A binder at this site on a bacterial PqqD family protein has to deal with mixed chemistry. The surface is built from strands and helices, with hydrophobic side chains lying among charged groups and polar backbone atoms. Covering the hydrophobic parts is generally favorable, but any polar group stripped of water along the way needs a new partner.

Target sequence: MIHPFTFRVSVAPDVLFQVMGEEAVMLNLKTELYLGLDAMGTRMWLLLTESPSIQLAYDSLLEEYDVEPARLERELNEFIDKLLEQSLIELGPGELSTSGMPR

Starting nanobody (VHH) sequence: EVQLVESGGGVVQPGGSLRLSCAASGFTLSDYNMYWYRQAAGIERELIARIGRDGKINYVDSVKGRFTISRDNSENTMYLQMNSLRAEDTGLYYCAKSPGGRGYLAYELIWGQGTLVTVSS

Predicted starting complex, target first:
Amino acid sequence: MIHPFTFRVSVAPDVLFQVMGEEAVMLNLKTELYLGLDAMGTRMWLLLTESPSIQLAYDSLLEEYDVEPARLERELNEFIDKLLEQSLIELGPGELSTSGMPR
Amino acid sequence: EVQLVESGGGVVQPGGSLRLSCAASGFTLSDYNMYWYRQAAGIERELIARIGRDGKINYVDSVKGRFTISRDNSENTMYLQMNSLRAEDTGLYYCAKSPGGRGYLAYELIWGQGTLVTVSS
């Protein structure tokens, strides 16, 4: 699925996340599912959950990695889909929906 | 087929020591990230130690300085040396293997059946 990059990613309730070296492990307490993130997945998670929008996380990843923009966009959307499937994140609109800019 | 078999659990007094083994078959242990988890009754499994395929080792704070993870590649076996055991260390101890492969949400872990450690006064 293609997600609006103006949206913000939030960590779902009852998710534990722990960095171990450059990688991470996760536990969804509601599903009792234990999962791993590799080094790039760990970086994607941190940027997504700490940035005010997917767009800013994407821009940071483009700066950090030597990757084509279209490929990163596709892979980031696929990663977000997987996190949603596992109930690890929630998506919400950013603060850009109404800013008093009527135009 | 991939198998992980834990052994070495038992009953020990506080302050005592145990050495756990995780015998691997069906794969070369040093090609994968390997983990020790433990589970006290009524709660989720807790990660306690990791040894990466690159050889880097990490511990959670609650076991750092007391537990030592290691591996012997000639025996395809991972170990957990547990010293200065406390009552809160009681639980079922699992080894776990990353599956390898690709993807950023990389994998569900592959588990052994566990070995019971009881620390009782």

Everything said here about binding, structures and outcomes alike, came from computational prediction rather than measurement. Residues are numbered sequentially along each chain, not by an antibody scheme.

The starting nanobody was the first working design. Its CDR3 loop made backbone hydrogen bonds to target G36 and D38 and reached toward the helices, while CDR1, CDR2 and the framework covered the strands around target M20, E23, V25 and Y34.

## Variant 1: Y35->V, R50->L

Together, Y35->V in the framework and R50->L in CDR2 were predicted to destabilize the complex. Binder Y35 had rested on target V25, and binder R50 had touched target M20 and formed a salt bridge with E23. Smaller, uncharged side chains plausibly gave up these interactions, but the variant could not be placed reliably, and neither replacement was tested alone.

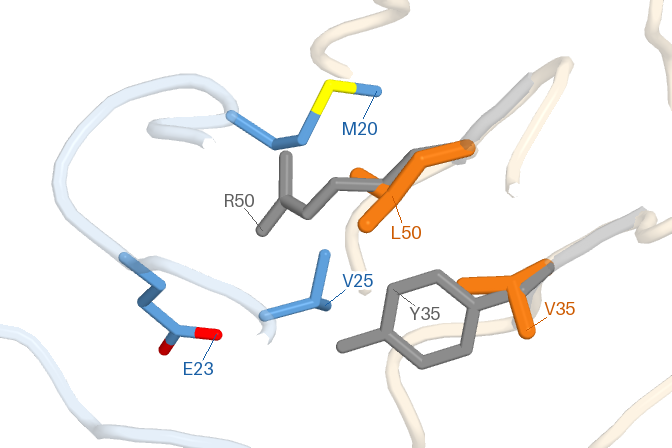
R50->L and Y35->V laid onto the earlier design's pose, with old side chains in gray, new ones in orange and target M20, E23 and V25 in blue. Only one of the repeated predictions is pictured each time, with dashes for its possible hydrogen bonds; a bond that most other predictions lack is treated as absent in the text.

## Variant 2: L105->W

The CDR3 replacement L105->W left predicted stability about the same and was not kept. Leucine had touched target L35, L37, F79, K82 and L88, whereas tryptophan met only F79 and K82. Its broad ring may have made up for the lost contacts, but the extra bulk brought no advantage.

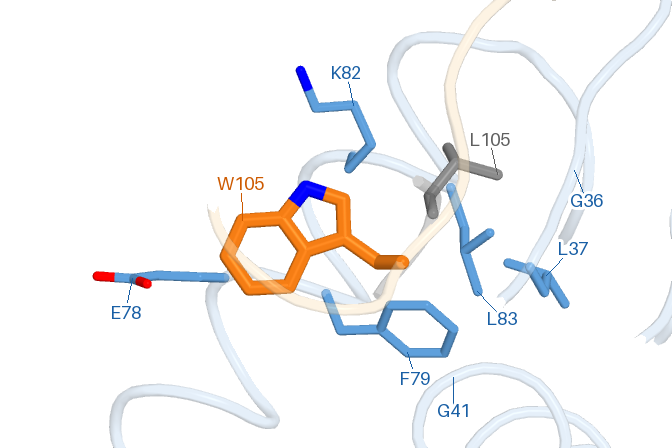
L105->W with target residues including L37, F79 and K82.

## Variant 3: N33->D, Y104->K, A106->T, Y107->F

Combining N33->D in CDR1 with Y104->K, A106->T and Y107->F in CDR3 was predicted to destabilize the complex. Binder N33 had hydrogen-bonded to target E23, which an aspartate might repel. Binder Y104 had lain against target M40, G41, M44 and F79 and hydrogen-bonded to E75, a fit lysine might not reproduce. No dependable binding geometry emerged, and the cause could not be assigned to any one replacement.

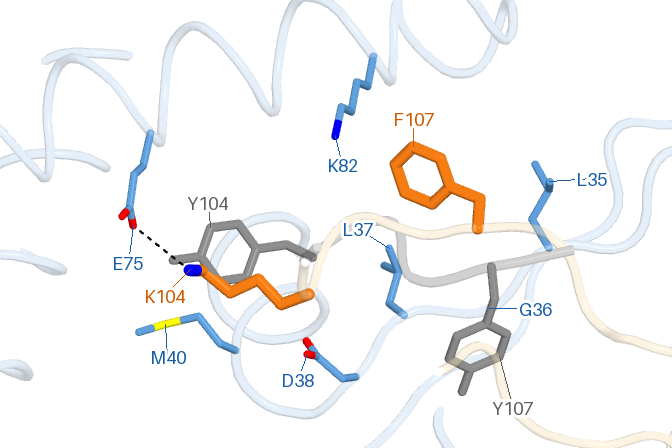
Y104->K and Y107->F with target residues including G36, D38, M40 and E75.

## Variant 4: A106->S, Y107->F

The CDR3 pair A106->S and Y107->F destabilized the predicted complex. Both original residues had made backbone hydrogen bonds to target G36. Serine adds a hydroxyl and phenylalanine removes one, and either change might have disturbed how this stretch sat on the strand. The variant's placement was too uncertain to tell.

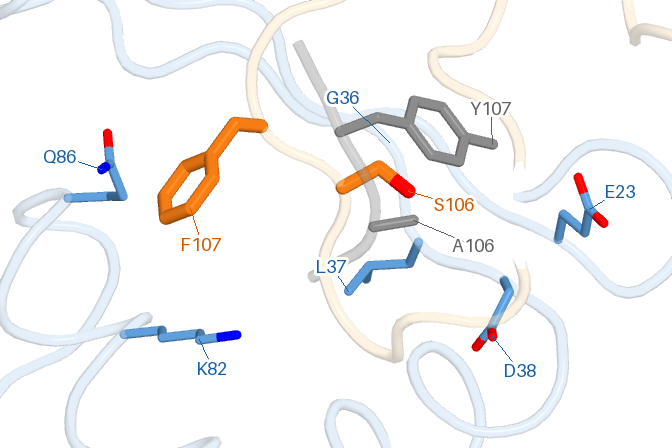
A106->S and Y107->F with target residues including E23, G36 and L37.

## Variant 5: L105->P

In CDR3, L105->P was predicted to stabilize the complex greatly, and this variant became the working design. Of leucine's contacts, proline retained only target F79, but it gained a backbone hydrogen bond to target D38. Having no backbone NH, proline would accept that bond through its carbonyl.

The interface also shifted elsewhere. Binder Y35 gained a hydrogen bond to target E23, binder L47 a backbone hydrogen bond to target Q18, and binder A106 a contact with target L35, while binder E108 left target L33. Proline's restricted backbone may have favored a loop shape that seated the whole nanobody better.

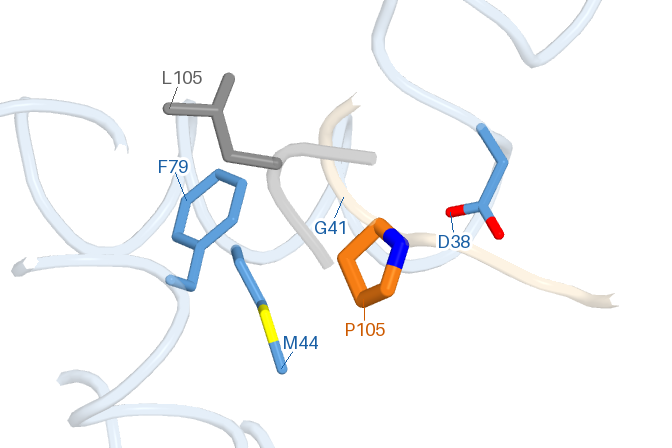
L105->P, with the old binder laid onto the new pose, beside target D38, G41, M44 and F79.

## Variant 6: Y107->K

A large destabilization was predicted for Y107->K in CDR3. Tyrosine had lain along target G36, L37 and D38, and lysine kept only the backbone hydrogen bond to G36. Despite some new contacts elsewhere, the bond between binder P105 and target D38 also disappeared. A flat ring probably covered this strand and braced the loop better than a flexible, charged chain could.

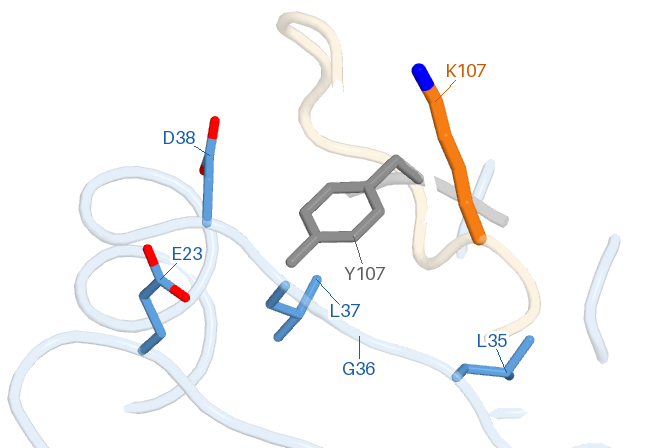
Y107->K with target E23 and L35 through D38.

## Variant 7: A106->N

The neighboring replacement A106->N was predicted to destabilize the complex severely. In the working design, alanine's methyl group had touched target L35 and F79. Asparagine yielded no trustworthy pose, but a likely explanation is that its amide was poorly suited to such hydrophobic surroundings.

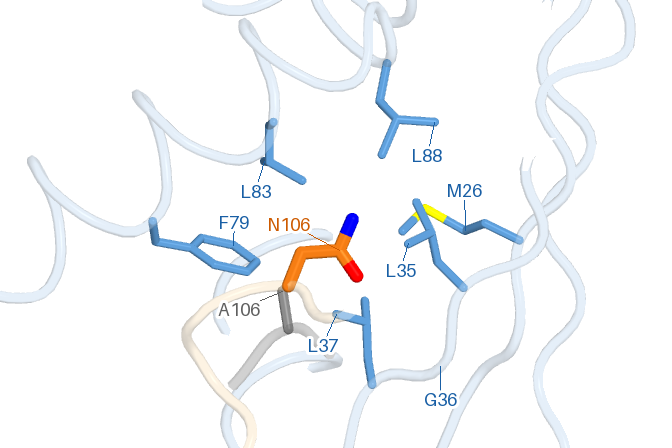
A106->N with target residues including L35, L37, F79 and L88.

## Variant 8: Y104->E

With Y104->E in CDR3, the modelled complex was destabilized. By this stage the tyrosine only grazed target D38, as did the glutamate. Placing a negative charge near that aspartate may have been unfavorable. Farther away, the hydrogen bonds from binder Y35 to target E23 and from binder L47 to target Q18 were lost.

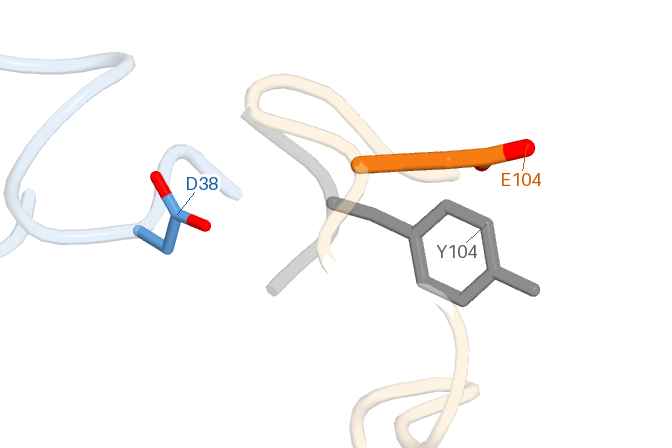
Y104->E with target D38.

## Variant 9: N33->S, A106->L

N33->S in CDR1 and A106->L in CDR3 were jointly predicted to stabilize the complex, and both entered the working design. Serine preserved asparagine's hydrogen bond to target E23. Where alanine had touched target L35 and F79, leucine reached L37, K82 and L88. Binder L109 also gained packing and a backbone hydrogen bond with target Y34, although some framework contacts were lost. Better filling of the hydrophobic pocket between strand and helix is a plausible reason, but the two replacements were not separated.

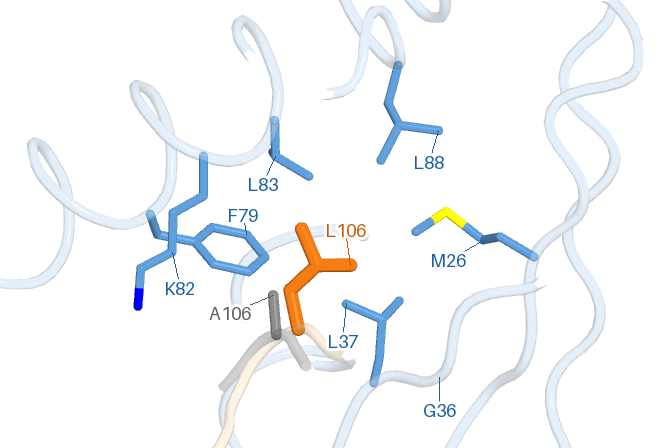
A106->L with target residues including L37, K82, L83 and L88.

## Variant 10: P99->S

Near the start of CDR3, P99->S stabilized the predicted complex and was carried forward. Neither residue touched the target consistently, so the contacts did not explain the gain. Removing proline's constraint may have let the loop settle more comfortably.

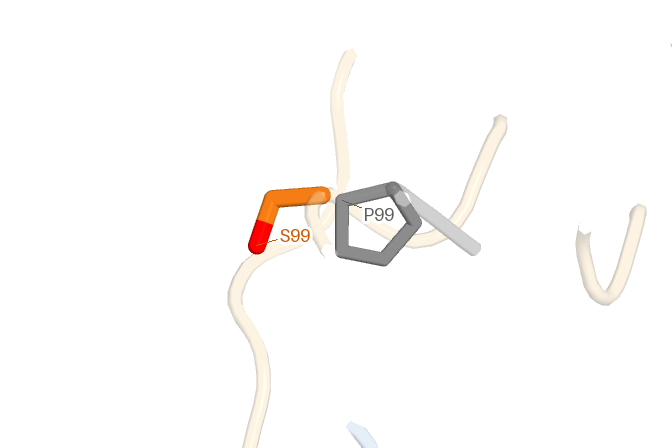
P99->S, with no target residue close enough to be drawn.

## Variant 11: L106->Y

The CDR3 replacement L106->Y was predicted to destabilize the complex strongly. Leucine now sat among target L35, L37, K82, L83 and L88. Tyrosine kept L35 and L37 but exchanged the others for F79 and Q86, suggesting that its long, rigid, polar-tipped side chain could not occupy the same space.

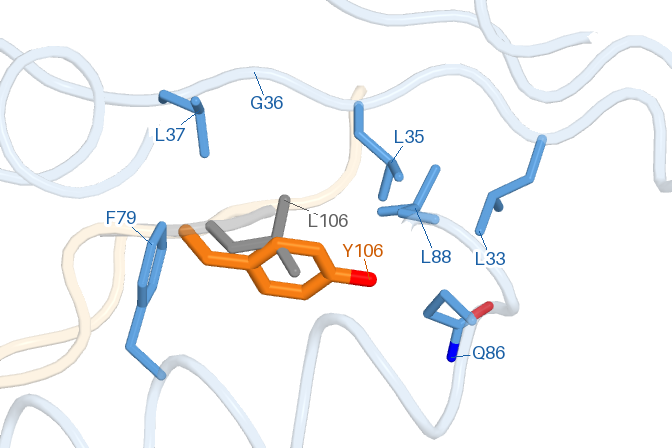
L106->Y with target residues including L35, L37, F79 and Q86.

## Variant 12: L106->P

At the same position, L106->P destabilized the modelled complex. Proline retained target L37, K82, L83 and L88 but lost L35. Binder P105 also lost its backbone bond to target D38 and its contact with M44, although binder Y104 gained a hydrogen bond to target E75. Consecutive prolines may have preserved much of the hydrophobic fit while distorting the loop.

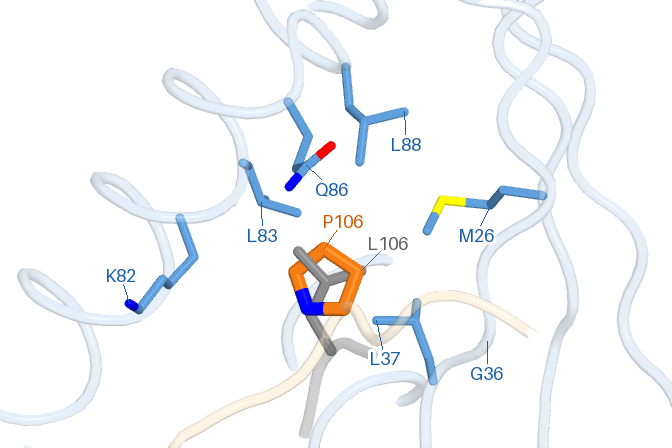
L106->P with target residues including L37, K82, L83 and L88.

## Variant 13: P105->W, L109->W

Introducing P105->W and L109->W into CDR3 was predicted to destabilize the complex greatly. Binder W105 kept the backbone bond to target D38 and spread beyond M44 and F79 onto M40, E75, E78 and K82. Binder W109 also touched more of the target, but lost leucine's backbone bond to target Y34, and binder Y37 parted from that residue too. The added bulk may have cost more in strand pairing than it gained in surface contact, though neither tryptophan could be blamed individually.

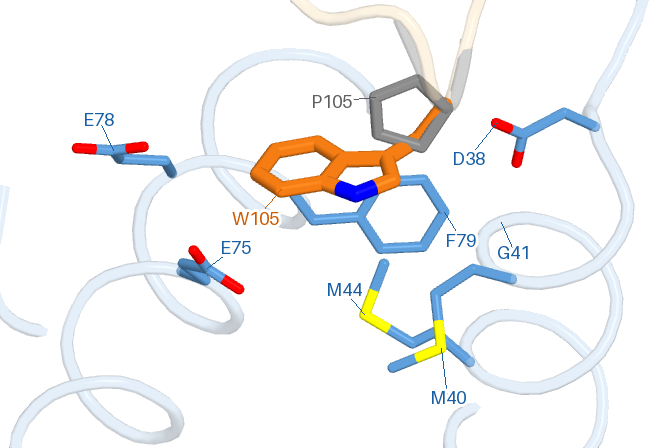
P105->W with target residues including D38, M40, M44 and F79.

## Variant 14: L106->T

For L106->T in CDR3, the prediction was a sharp destabilization. Threonine kept target L35, L37 and K82 and added F79, but fell short of L83 and L88. The backbone bond between binder L109 and target Y34 was also lost. A shorter, partly polar side chain probably left the pocket underfilled.

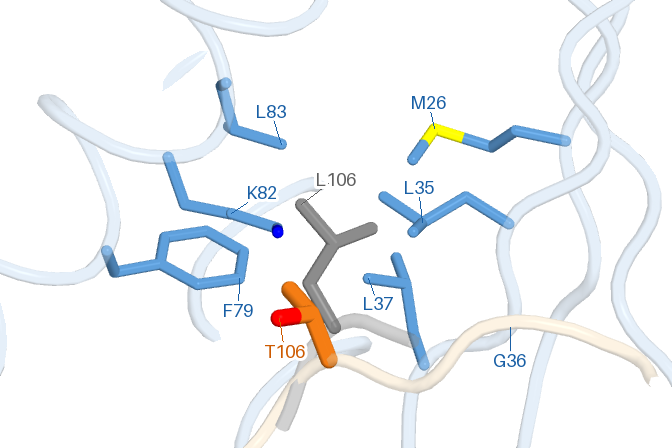
L106->T with target residues including L35, L37, F79 and K82.

## Variant 15: S33->T, R50->N, Y104->H, P105->M

S33->T in CDR1, R50->N in CDR2, and Y104->H and P105->M in CDR3 were together predicted to stabilize the complex, and all joined the working design. Methionine kept proline's backbone bond to target D38 and its contacts with M44 and F79, while adding packing against D38, M40 and G41. Binder H104, like the tyrosine before it, only brushed target D38.

Binder N50 gave up the salt bridge to target E23, but binder T33 hydrogen-bonded to that glutamate, which serine had by then scarcely reached, and so did binder Y107. Flexible hydrophobic packing and new partners for target E23 may both have helped, but their shares were unresolved.

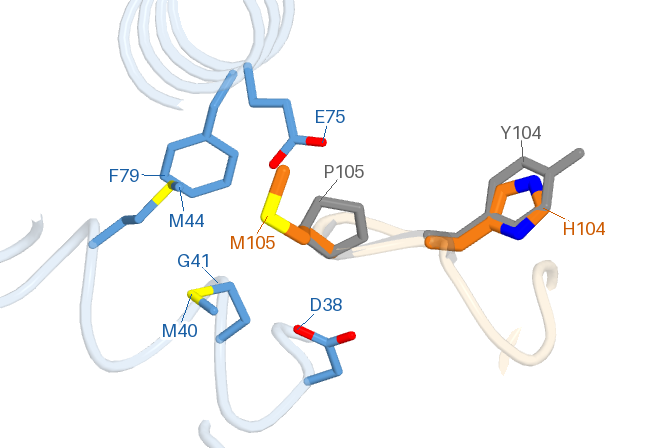
P105->M and Y104->H with target residues including D38, M40, G41, M44 and F79.

## Variant 16: N58->G

In CDR2, N58->G made no appreciable difference to predicted stability and was not adopted. Asparagine had rested against target M20, which glycine hardly reached. That contact apparently contributed little, perhaps because binder framework residues also covered the methionine.

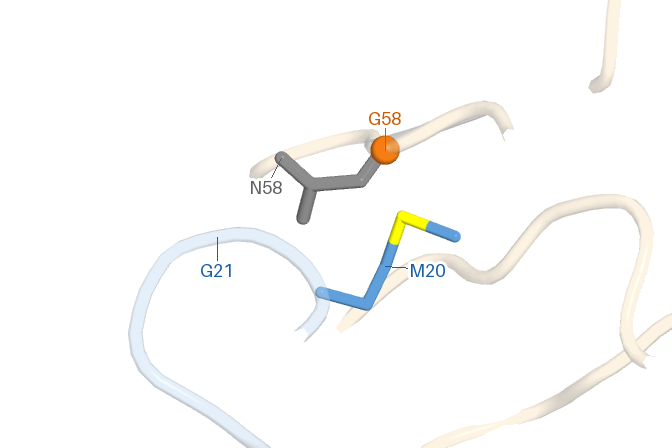
N58->G with target M20 and G21.

## The resulting design

Variant 15 was the best overall, with a complex predicted to be far more stable than the starting one. Relative to the start, it carried N33->T, R50->N, P99->S, Y104->H, L105->M and A106->L.

Final sequence: EVQLVESGGGVVQPGGSLRLSCAASGFTLSDYTMYWYRQAAGIERELIANIGRDGKINYVDSVKGRFTISRDNSENTMYLQMNSLRAEDTGLYYCAKSSGGRGHMLYELIWGQGTLVTVSS

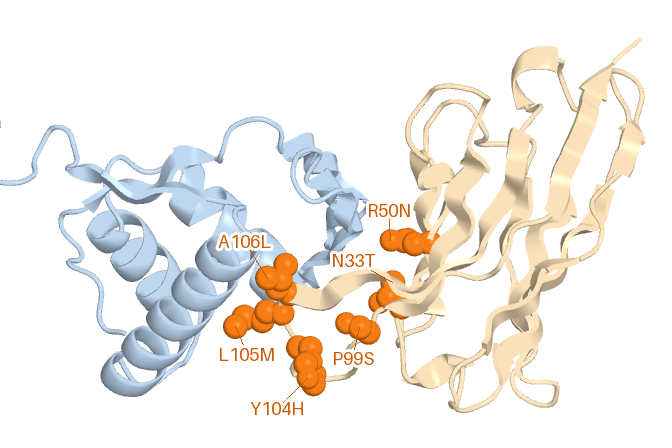
The whole final complex, with the target in pale blue, the binder in pale orange and side chains that differ from the start as orange spheres.

The predictions favored a CDR3 that paired its backbone with the target strand, joining binder positions 105, 107 and 109 to target D38, G36 and Y34, respectively. The clearest side-chain preference was for leucine at binder 106, reaching target L35, L37, K82, L83 and L88. Binder 105 did well with proline or, alongside other replacements, with methionine lying against the helices. Tyrosine suited binder 107, leucine remained at 109, and serine was preferred to proline at 99 despite making no steady contact.

Outside CDR3, the favored designs offered target E23 a neutral hydrogen-bonding side chain at binder 33. They also kept framework Y35 and L47 over target V25, and framework Y37, R45 and W111 around target Y34.

The predictions argued against polar residues, tyrosine or proline at binder 106, lysine at 107 and glutamate at 104. They also gave no support to adding tryptophan simply to cover more surface, particularly where backbone pairing was lost.